Editing a nanobody against a YraN family protein

The target is a YraN family protein from Luteibacter, or possibly one domain of it: MHENIRSTLARRVIGDRYEDAARLYLEDHGLRFVRANFLCRFGEVDLVMLEREVLVFIEVRYRRSGSYGGALASVTKAKQQRLISTAHVWFAAHPWDAGRPCRFDVMAFEGDTVEWVRGAFDA

The starting binder is a 115-residue nanobody: QVQLQESGGGLVQAGGSLRLSCAASGSISSDNSMTWYRQAPGKQREWVATMFEFGLTLYASSVEGRFTLSRDNAKNTVYLQMNSLKPEDTAVYYCNLKQDGDGYWGQGTQVTVSS

Here is the predicted structure of the unmutated complex.
Amino acid sequence: MHENIRSTLARRVIGDRYEDAARLYLEDHGLRFVRANFLCRFGEVDLVMLEREVLVFIEVRYRRSGSYGGALASVTKAKQQRLISTAHVWFAAHPWDAGRPCRFDVMAFEGDTVEWVRGAFDA
Amino acid sequence: QVQLQESGGGLVQAGGSLRLSCAASGSISSDNSMTWYRQAPGKQREWVATMFEFGLTLYASSVEGRFTLSRDNAKNTVYLQMNSLKPEDTAVYYCNLKQDGDGYWGQGTQVTVSS
Repeated sequence: MHENIRSTLARRVIGDRYEDAARLYLEDHGLRFVRANFLCRFGEVDLVMLEREVLVFIEVRYRRSGSYGGALASVTKAKQQRLISTAHVWFAAHPWDAGRPCRFDVMAFEGDTVEWVRGAFDA
Repeated sequence: QVQLQESGGGLVQAGGSLRLSCAASGSISSDNSMTWYRQAPGKQREWVATMFEFGLTLYASSVEGRFTLSRDNAKNTVYLQMNSLKPEDTAVYYCNLKQDGDGYWGQGTQVTVSS
């Protein structure tokens, strides 16, 4: 019980750090920060950002070197569906964004390398 | 309380190298991140590079391949090795430490790259 609580907290702290890293990287590439950790009953989006008029929903992943294929392969179909559902909740909660185009990106950190897949999957 | 001291700045010719140091003292958590920023006159402060406690390092695209972070944990010091310096790298370089939700800043060190 105590080990589960500590382990869950440690994973959340590590995840927040990779979200910070992703935000720094994406801001350096011209995206503007909107929201971190948008949570609803269907799932969570790690980062919501703007690239010009495009609302970008970003999944942030960390992997050990050589553990998996590319960044997109590390996001299962089930996870993709939860992200799409969460994005729908975003638009319902933020009607002023309803006319914006959107896309889903994946950022994967592997060792010291970063892989950024723009438009990794379609709704 | 945390105190940061930058050092290693100076005047260097384009193509040259410098190594900046950021020494941290006080109550340093093992779960910290150390970031370098720089600010040129009349410009906004810009991110240069970050080292996370778990080993991930990130660099701004303007410095990637030329700048390298390293850390000496025994001295609580982070180093920024700056190679192939350009006049555009001229700025005051600041280190920032984040731990436990708090951020601490050094006073900065001037780097001037002459053409």

The site is a helical face of the target, including Arg17, Tyr18, Ala21, Leu24 and Asp28, with Phe109 on a nearby strand and Asp112 in a loop. The nanobody starts out meeting it mostly through CDR2, with help from CDR1 and from framework residues Trp47 and Ser61. Numbering is sequential along each chain and follows no antibody scheme. All the structures and outcomes here are computed, and none has been confirmed by experiment.

1. With glutamate 53 to leucine, the predicted bond with the target is far weaker than in the starting design. Glu53, in CDR2, lies against target Arg17 and forms a salt bridge with it. The mutant cannot be placed reliably on the target, plausibly because leucine offers the arginine no countercharge.

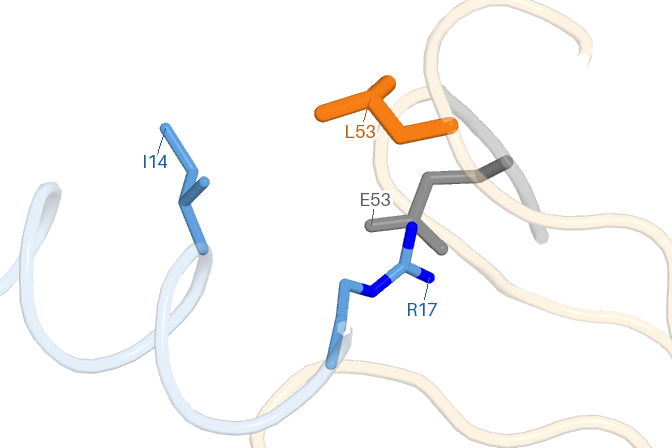
Glutamate 53 to leucine, with the old side chain in gray, the new one in orange, and target Ile14 and Arg17 in blue. Here and below, any dashes link polar atoms that lie close in one sampled model; the description keeps to bonds found in a majority of the models.

2. What aspartate 31 to proline and phenylalanine 54 to proline do together is sharply reduce predicted binding. In the starting design, Asp31 in CDR1 makes a backbone hydrogen bond to target Arg17, and Phe54 in CDR2 rests on Arg17 and Tyr18. No convincing complex emerges for the mutant. Proline restricts the backbone and removes its amide hydrogen, so either edit could distort its loop.

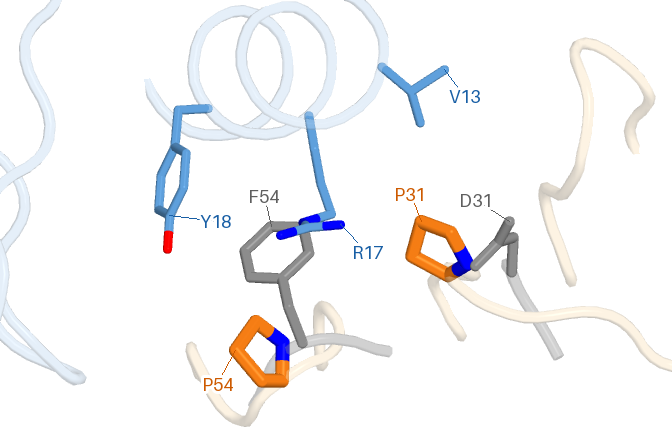
Phenylalanine 54 to proline and aspartate 31 to proline, with target Val13, Arg17 and Tyr18.

3. Changing glutamate 53 to arginine and threonine 57 to isoleucine is expected to leave a much weaker binder than the starting design. Thr57 in CDR2 only grazes target Asp112, whereas Glu53 pairs with target Arg17, and the mutant's position is uncertain. Repulsion between two arginines is a reasonable suspect, in line with the leucine result, but the second edit cannot be ruled out.

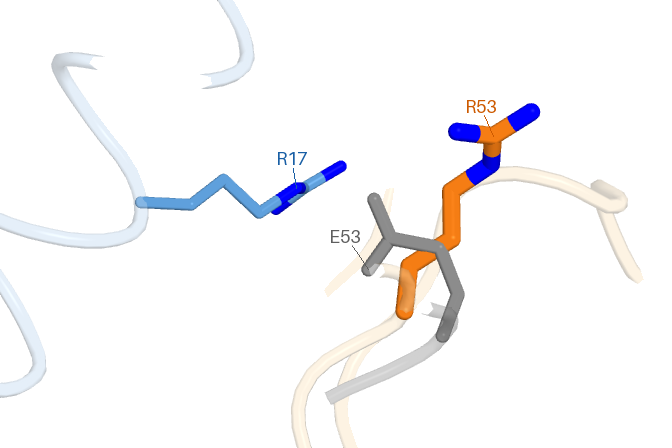
Glutamate 53 to arginine beside target Arg17, with the mutant laid onto the earlier design's pose.

4. The predicted change in binding for phenylalanine 54 to methionine with glycine 101 to arginine is an increase. Position 54 leaves target Arg17 and Tyr18 to lie against Arg64. In CDR3, Arg101 reaches target Val13, where glycine had no steady contact. The whole nanobody shifts: its Trp47 picks up target Tyr25, its Phe52 picks up Tyr18 and its Leu56 picks up Thr113, while Glu53 loses its packing and salt bridge with Arg17. The new contacts seem to outweigh that loss, though neither edit can be credited alone. Both carry forward in the best design so far.

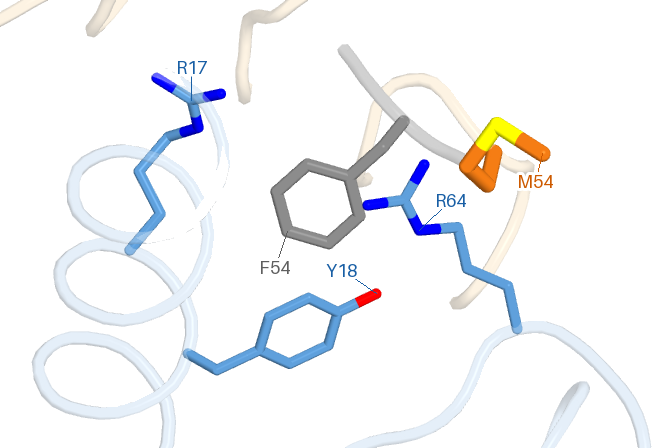
Phenylalanine 54 to methionine, with target Arg17, Tyr18 and Arg64.

5. In the serine 33 to glutamate mutant, modelled binding is far weaker than in the best design so far. The binder's Ser33, in CDR1, just brushes target Arg17, and the mutant has no dependable binding mode. An acid near arginine looks attractive, but the longer side chain may not fit, or may be repelled by target Asp20.

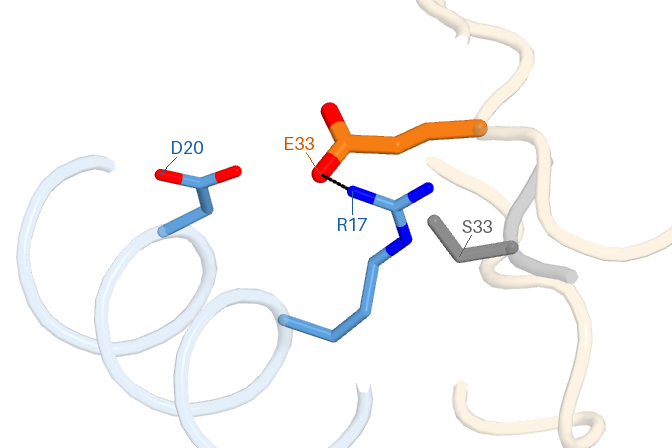
Serine 33 to glutamate, with target Arg17 and Asp20.

6. The effect of leucine 58 to tyrosine is to cut predicted binding heavily. Leu58, in CDR2, now sits against target Phe109 and Val114, a nonpolar patch on the strands. Tyrosine is larger, flatter and polar at its tip, so it may fit poorly there, although the mutant complex is too uncertain to show this.

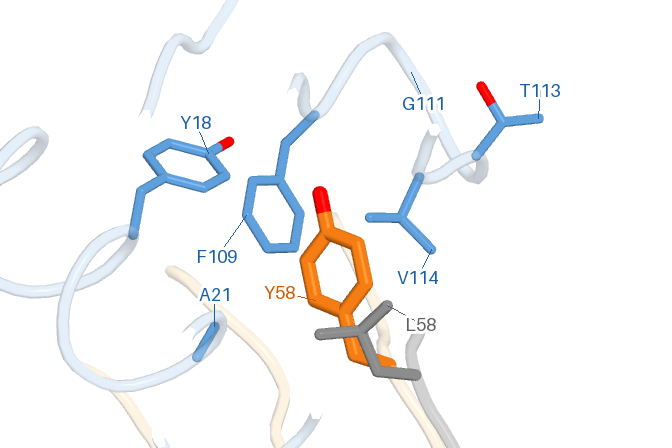
Leucine 58 to tyrosine, with target Tyr18, Ala21, Phe109, Gly111, Thr113 and Val114.

7. Changing phenylalanine 52 to glutamine and leucine 58 to phenylalanine is predicted to give a far weaker binder. Phe52 in CDR2 covers target Arg17, Tyr18 and Ala21, while Leu58 covers Phe109 and Val114. The mutant finds no well-defined seat. It puts a polar amide on one patch and a bulkier ring on the other, and either could be responsible.

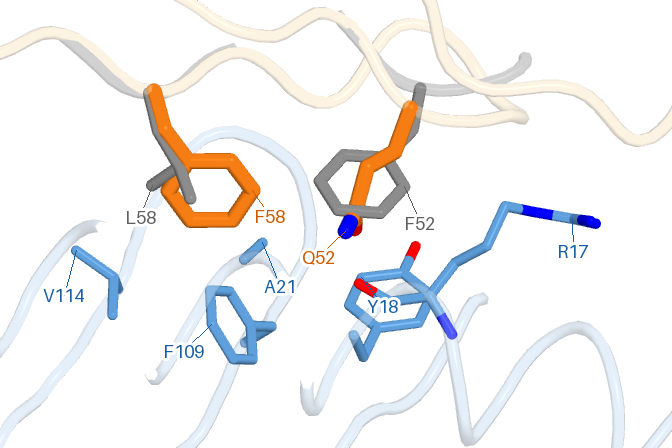
Leucine 58 to phenylalanine and phenylalanine 52 to glutamine, laid onto the earlier design's pose, with target Arg17, Tyr18, Ala21, Phe109 and Val114.

8. For leucine 58 to proline, the computed change in binding is a large decrease. No trustworthy arrangement replaces leucine's contacts with target Phe109 and Val114. Excess bulk is an unlikely cause this time. Proline probably falls short of the patch, and it may also disturb the binder's backbone.

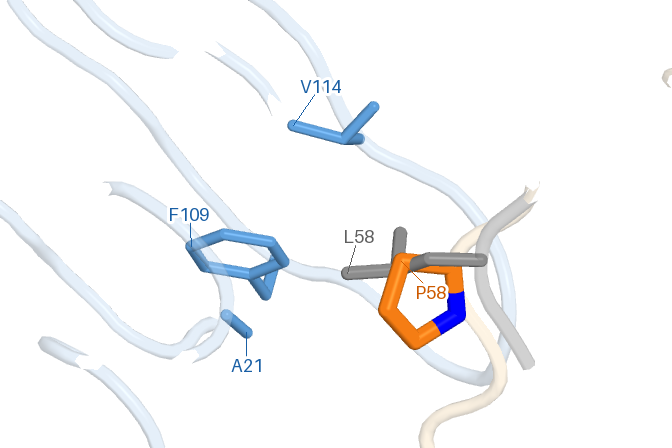
Leucine 58 to proline, with target Ala21, Phe109 and Val114.

9. With methionine 54 to aspartate, the predicted hold on the target is weaker than in the best design so far. Met54 lies against target Arg64, whereas Asp54 makes a hydrogen bond to target Tyr18 and forms no salt bridge with the arginine. The reach and packing of methionine appear to be worth more than that polar contact.

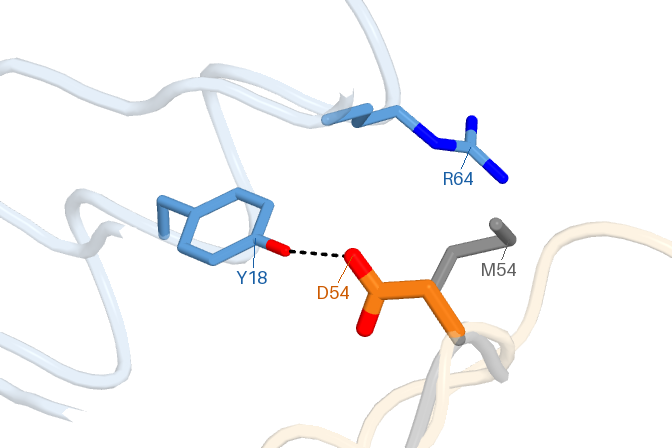
Methionine 54 to aspartate, with target Tyr18 and Arg64.

10. What asparagine 32 to glutamate does to modelled binding is reduce it greatly. Asn32 in CDR1 has only a glancing contact with target Arg17, and the mutant cannot be positioned with confidence. That small contact does not explain so large a loss.

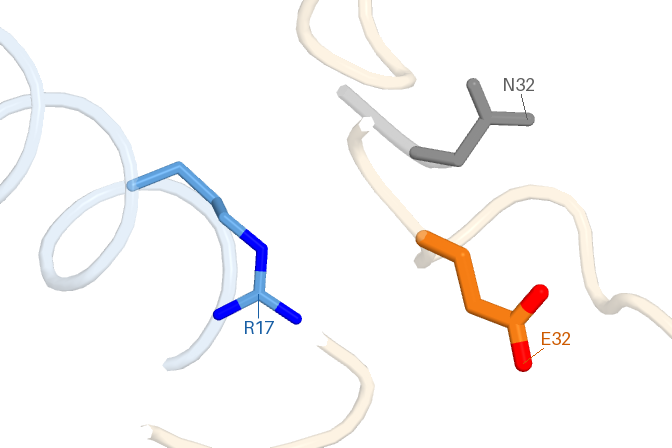
Asparagine 32 to glutamate, with target Arg17.

11. Changing aspartate 31 to serine is expected to leave a weaker binder. In the best design so far, Asp31 only skims target Ile14 and Arg17, while Ser31 makes both backbone and side-chain hydrogen bonds to Arg17. The contacts alone would suggest a gain, so they do not account for the result. Losing a negative charge near the arginine is one possible cause.

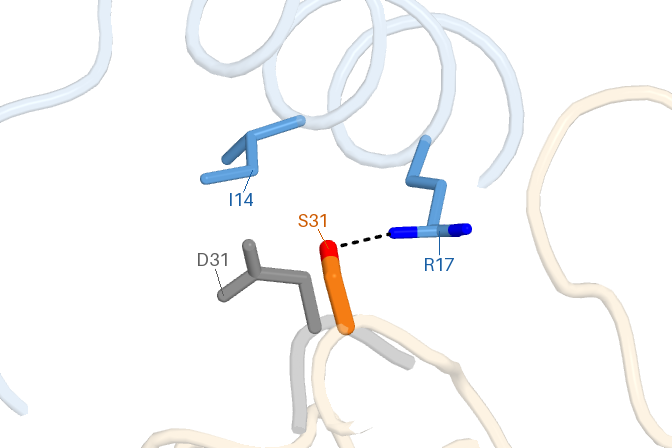
Aspartate 31 to serine, with target Ile14 and Arg17.

12. The predicted change in binding for aspartate 100 to tyrosine is a decrease. This CDR3 position makes only light contact with target Val13 and Arg17, both before and after the edit. The ring gains no real packing, and the contacts leave the drop unexplained, though here too an acid near Arg17 is removed.

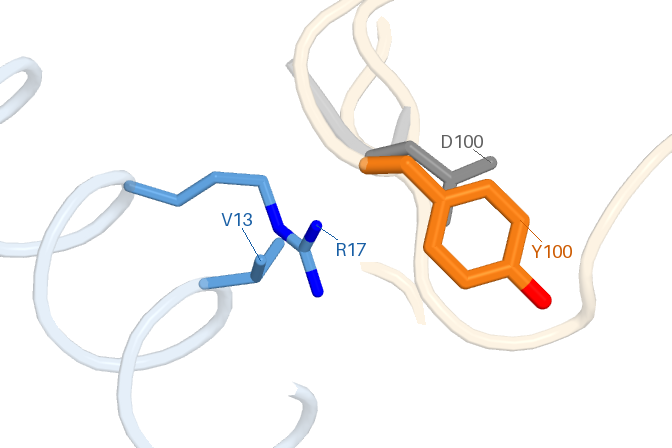
Aspartate 100 to tyrosine, with target Val13 and Arg17.

13. In the mutant combining serine 33 to aspartate with threonine 50 to isoleucine, computed binding is far weaker. Ser33 is at the edge of contact with target Arg17, as Thr50 in CDR2 is with target Leu24, and the mutant's placement is unresolved. The earlier glutamate result suggests that position 33 tolerates acids poorly, but the isoleucine may also contribute.

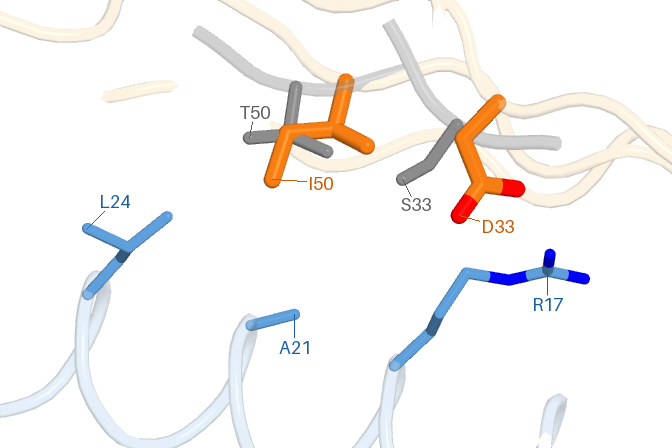
Serine 33 to aspartate and threonine 50 to isoleucine, with target Arg17, Ala21 and Leu24.

14. The effect of leucine 58 to histidine is to lower predicted binding steeply. A polar ring replaces the side chain that rests on target Phe109 and Val114, and no credible complex results. Taken with tyrosine and proline, and less directly phenylalanine, this suggests that the patch suits both the shape and the aliphatic character of leucine.

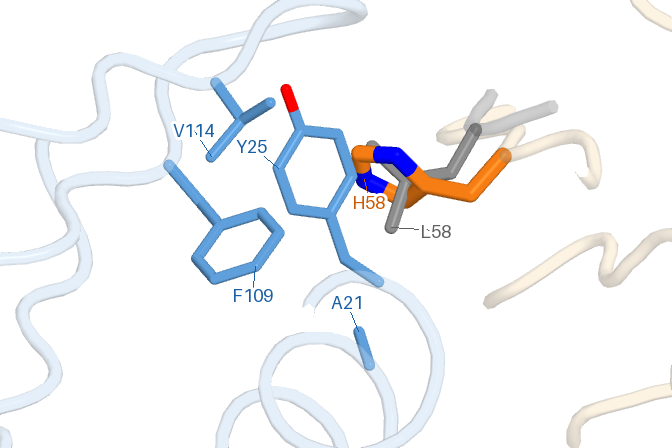
Leucine 58 to histidine, with target Ala21, Tyr25, Phe109 and Val114.

15. Changing phenylalanine 52 to leucine is predicted to make a stronger binder. Leu52 keeps the contacts with target Tyr18 and Ala21 and trades Arg17 for Phe109, while the binder's Glu53 comes to rest on Tyr18. A smaller, branched hydrophobe seems to fit better between the target's helix and strand. Leu52 joins Met54 and Arg101 in the best design so far.

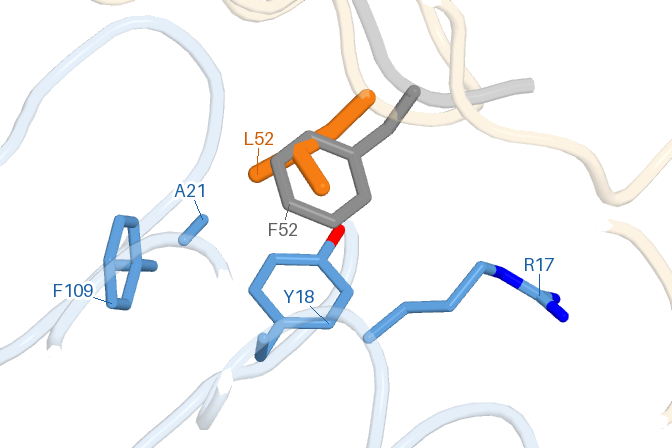
Phenylalanine 52 to leucine, with target Arg17, Tyr18, Ala21 and Phe109.

16. With leucine 52 to asparagine, the modelled bond with the target is far weaker than in the best design so far. Leu52 nestles among target Tyr18, Ala21 and Phe109, whereas the mutant has no clear bound position. Asparagine is close to leucine in size, so the likely problem is a polar amide in largely nonpolar surroundings.

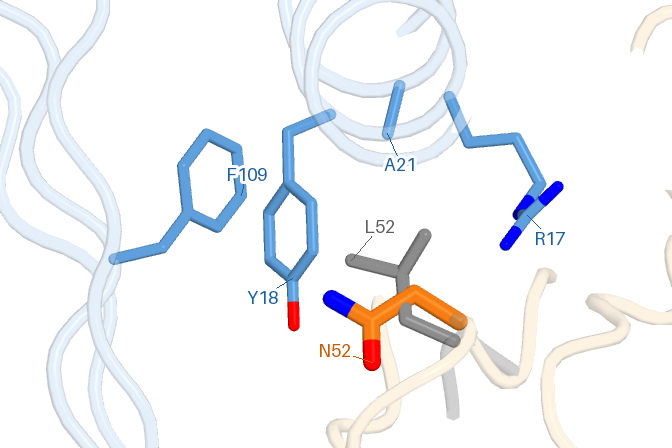
Leucine 52 to asparagine, laid onto the earlier design's pose, with target Arg17, Tyr18, Ala21 and Phe109.

17. For leucine 56 to alanine, the computed change in binding is an increase. Ala56 in CDR2 still touches target Phe109 and Asp112, as leucine did, and the gains appear nearby. The binder's Met54 adds a backbone hydrogen bond to target Tyr18 and packing against Tyr62, and its Leu58 reaches Tyr25. Trimming the side chain may let the loop settle closer. Ala56 is kept in the best design so far.

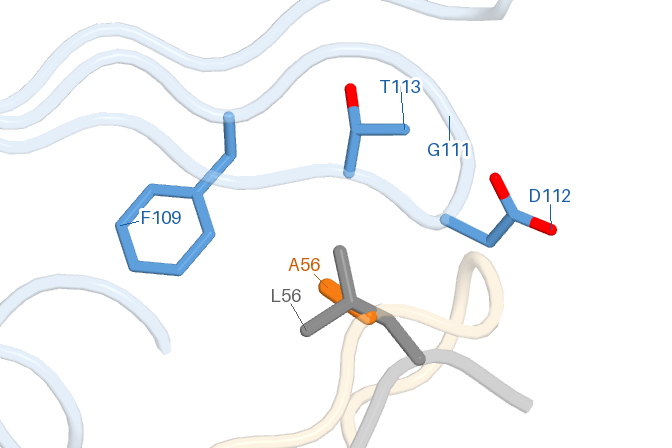
Leucine 56 to alanine, with target Phe109, Gly111, Asp112 and Thr113.

18. What aspartate 100 to glutamate does to predicted binding is essentially nothing. Asp100 by now makes a backbone hydrogen bond to target Arg17, and Glu100 does the same. The binder's Ser61 gains a contact with target His29, to no evident benefit. Since glutamate is tolerated and tyrosine costs something, charge may matter more here than exact length. The edit is not carried forward.

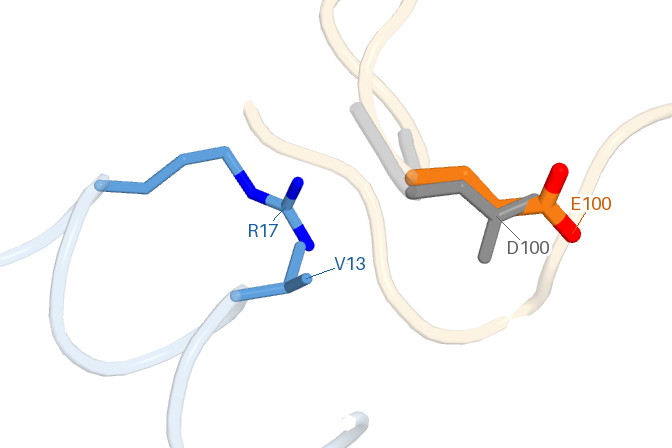
Aspartate 100 to glutamate, with target Val13 and Arg17.

The best design overall is mutant 17: QVQLQESGGGLVQAGGSLRLSCAASGSISSDNSMTWYRQAPGKQREWVATMLEMGATLYASSVEGRFTLSRDNAKNTVYLQMNSLKPEDTAVYYCNLKQDRDGYWGQGTQVTVSS

It carries phenylalanine 52 to leucine, phenylalanine 54 to methionine, leucine 56 to alanine and glycine 101 to arginine. It is predicted to bind far better than the starting design, and its interface is modelled with confidence.

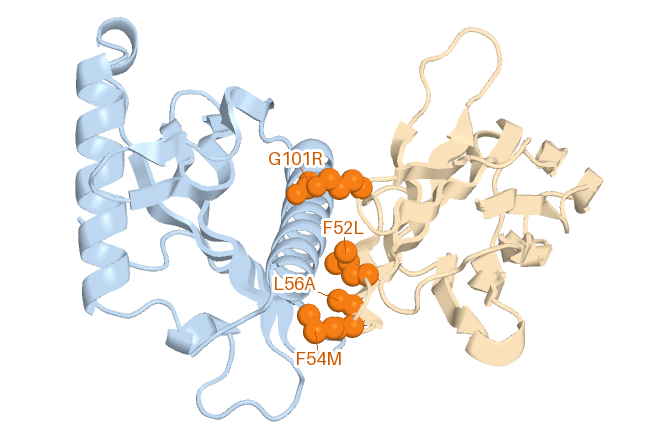
The whole final complex, with the target in pale blue, the binder in pale orange and the side chains that differ from the start as orange spheres.

Against this target, the predictions favor a CDR2 of nonpolar side chains in well-matched sizes. Leucine at binder position 52 fits target Tyr18, Ala21 and Phe109, and leucine at 58 covers Ala21, Tyr25, Phe109 and Val114. A small alanine at 56 does better than leucine against Phe109 and Asp112. At 54, a long, flexible methionine reaches Tyr18, Tyr62 and Arg64.

Around that core, the predictions favor complementary polar contacts. In the final design, target Arg17 again forms a salt bridge with binder Glu53, and it makes backbone hydrogen bonds with binder Asp31 and Asp100. Binder Arg101, never tested alone, lies against target Val13 and pairs with Asp16. The framework also takes part through two unedited residues, with Trp47 on target Leu24, Tyr25 and Asp28, and Ser61 hydrogen bonded to Asp28.

In the binder, the predictions argue against polar residues at 52, rings or proline at 58, aspartate at 54, and prolines at 31 and 54 together. They favor keeping the acids at 31, 53 and 100, but adding one at 32 or 33 goes with a large predicted loss, even with target Arg17 close by.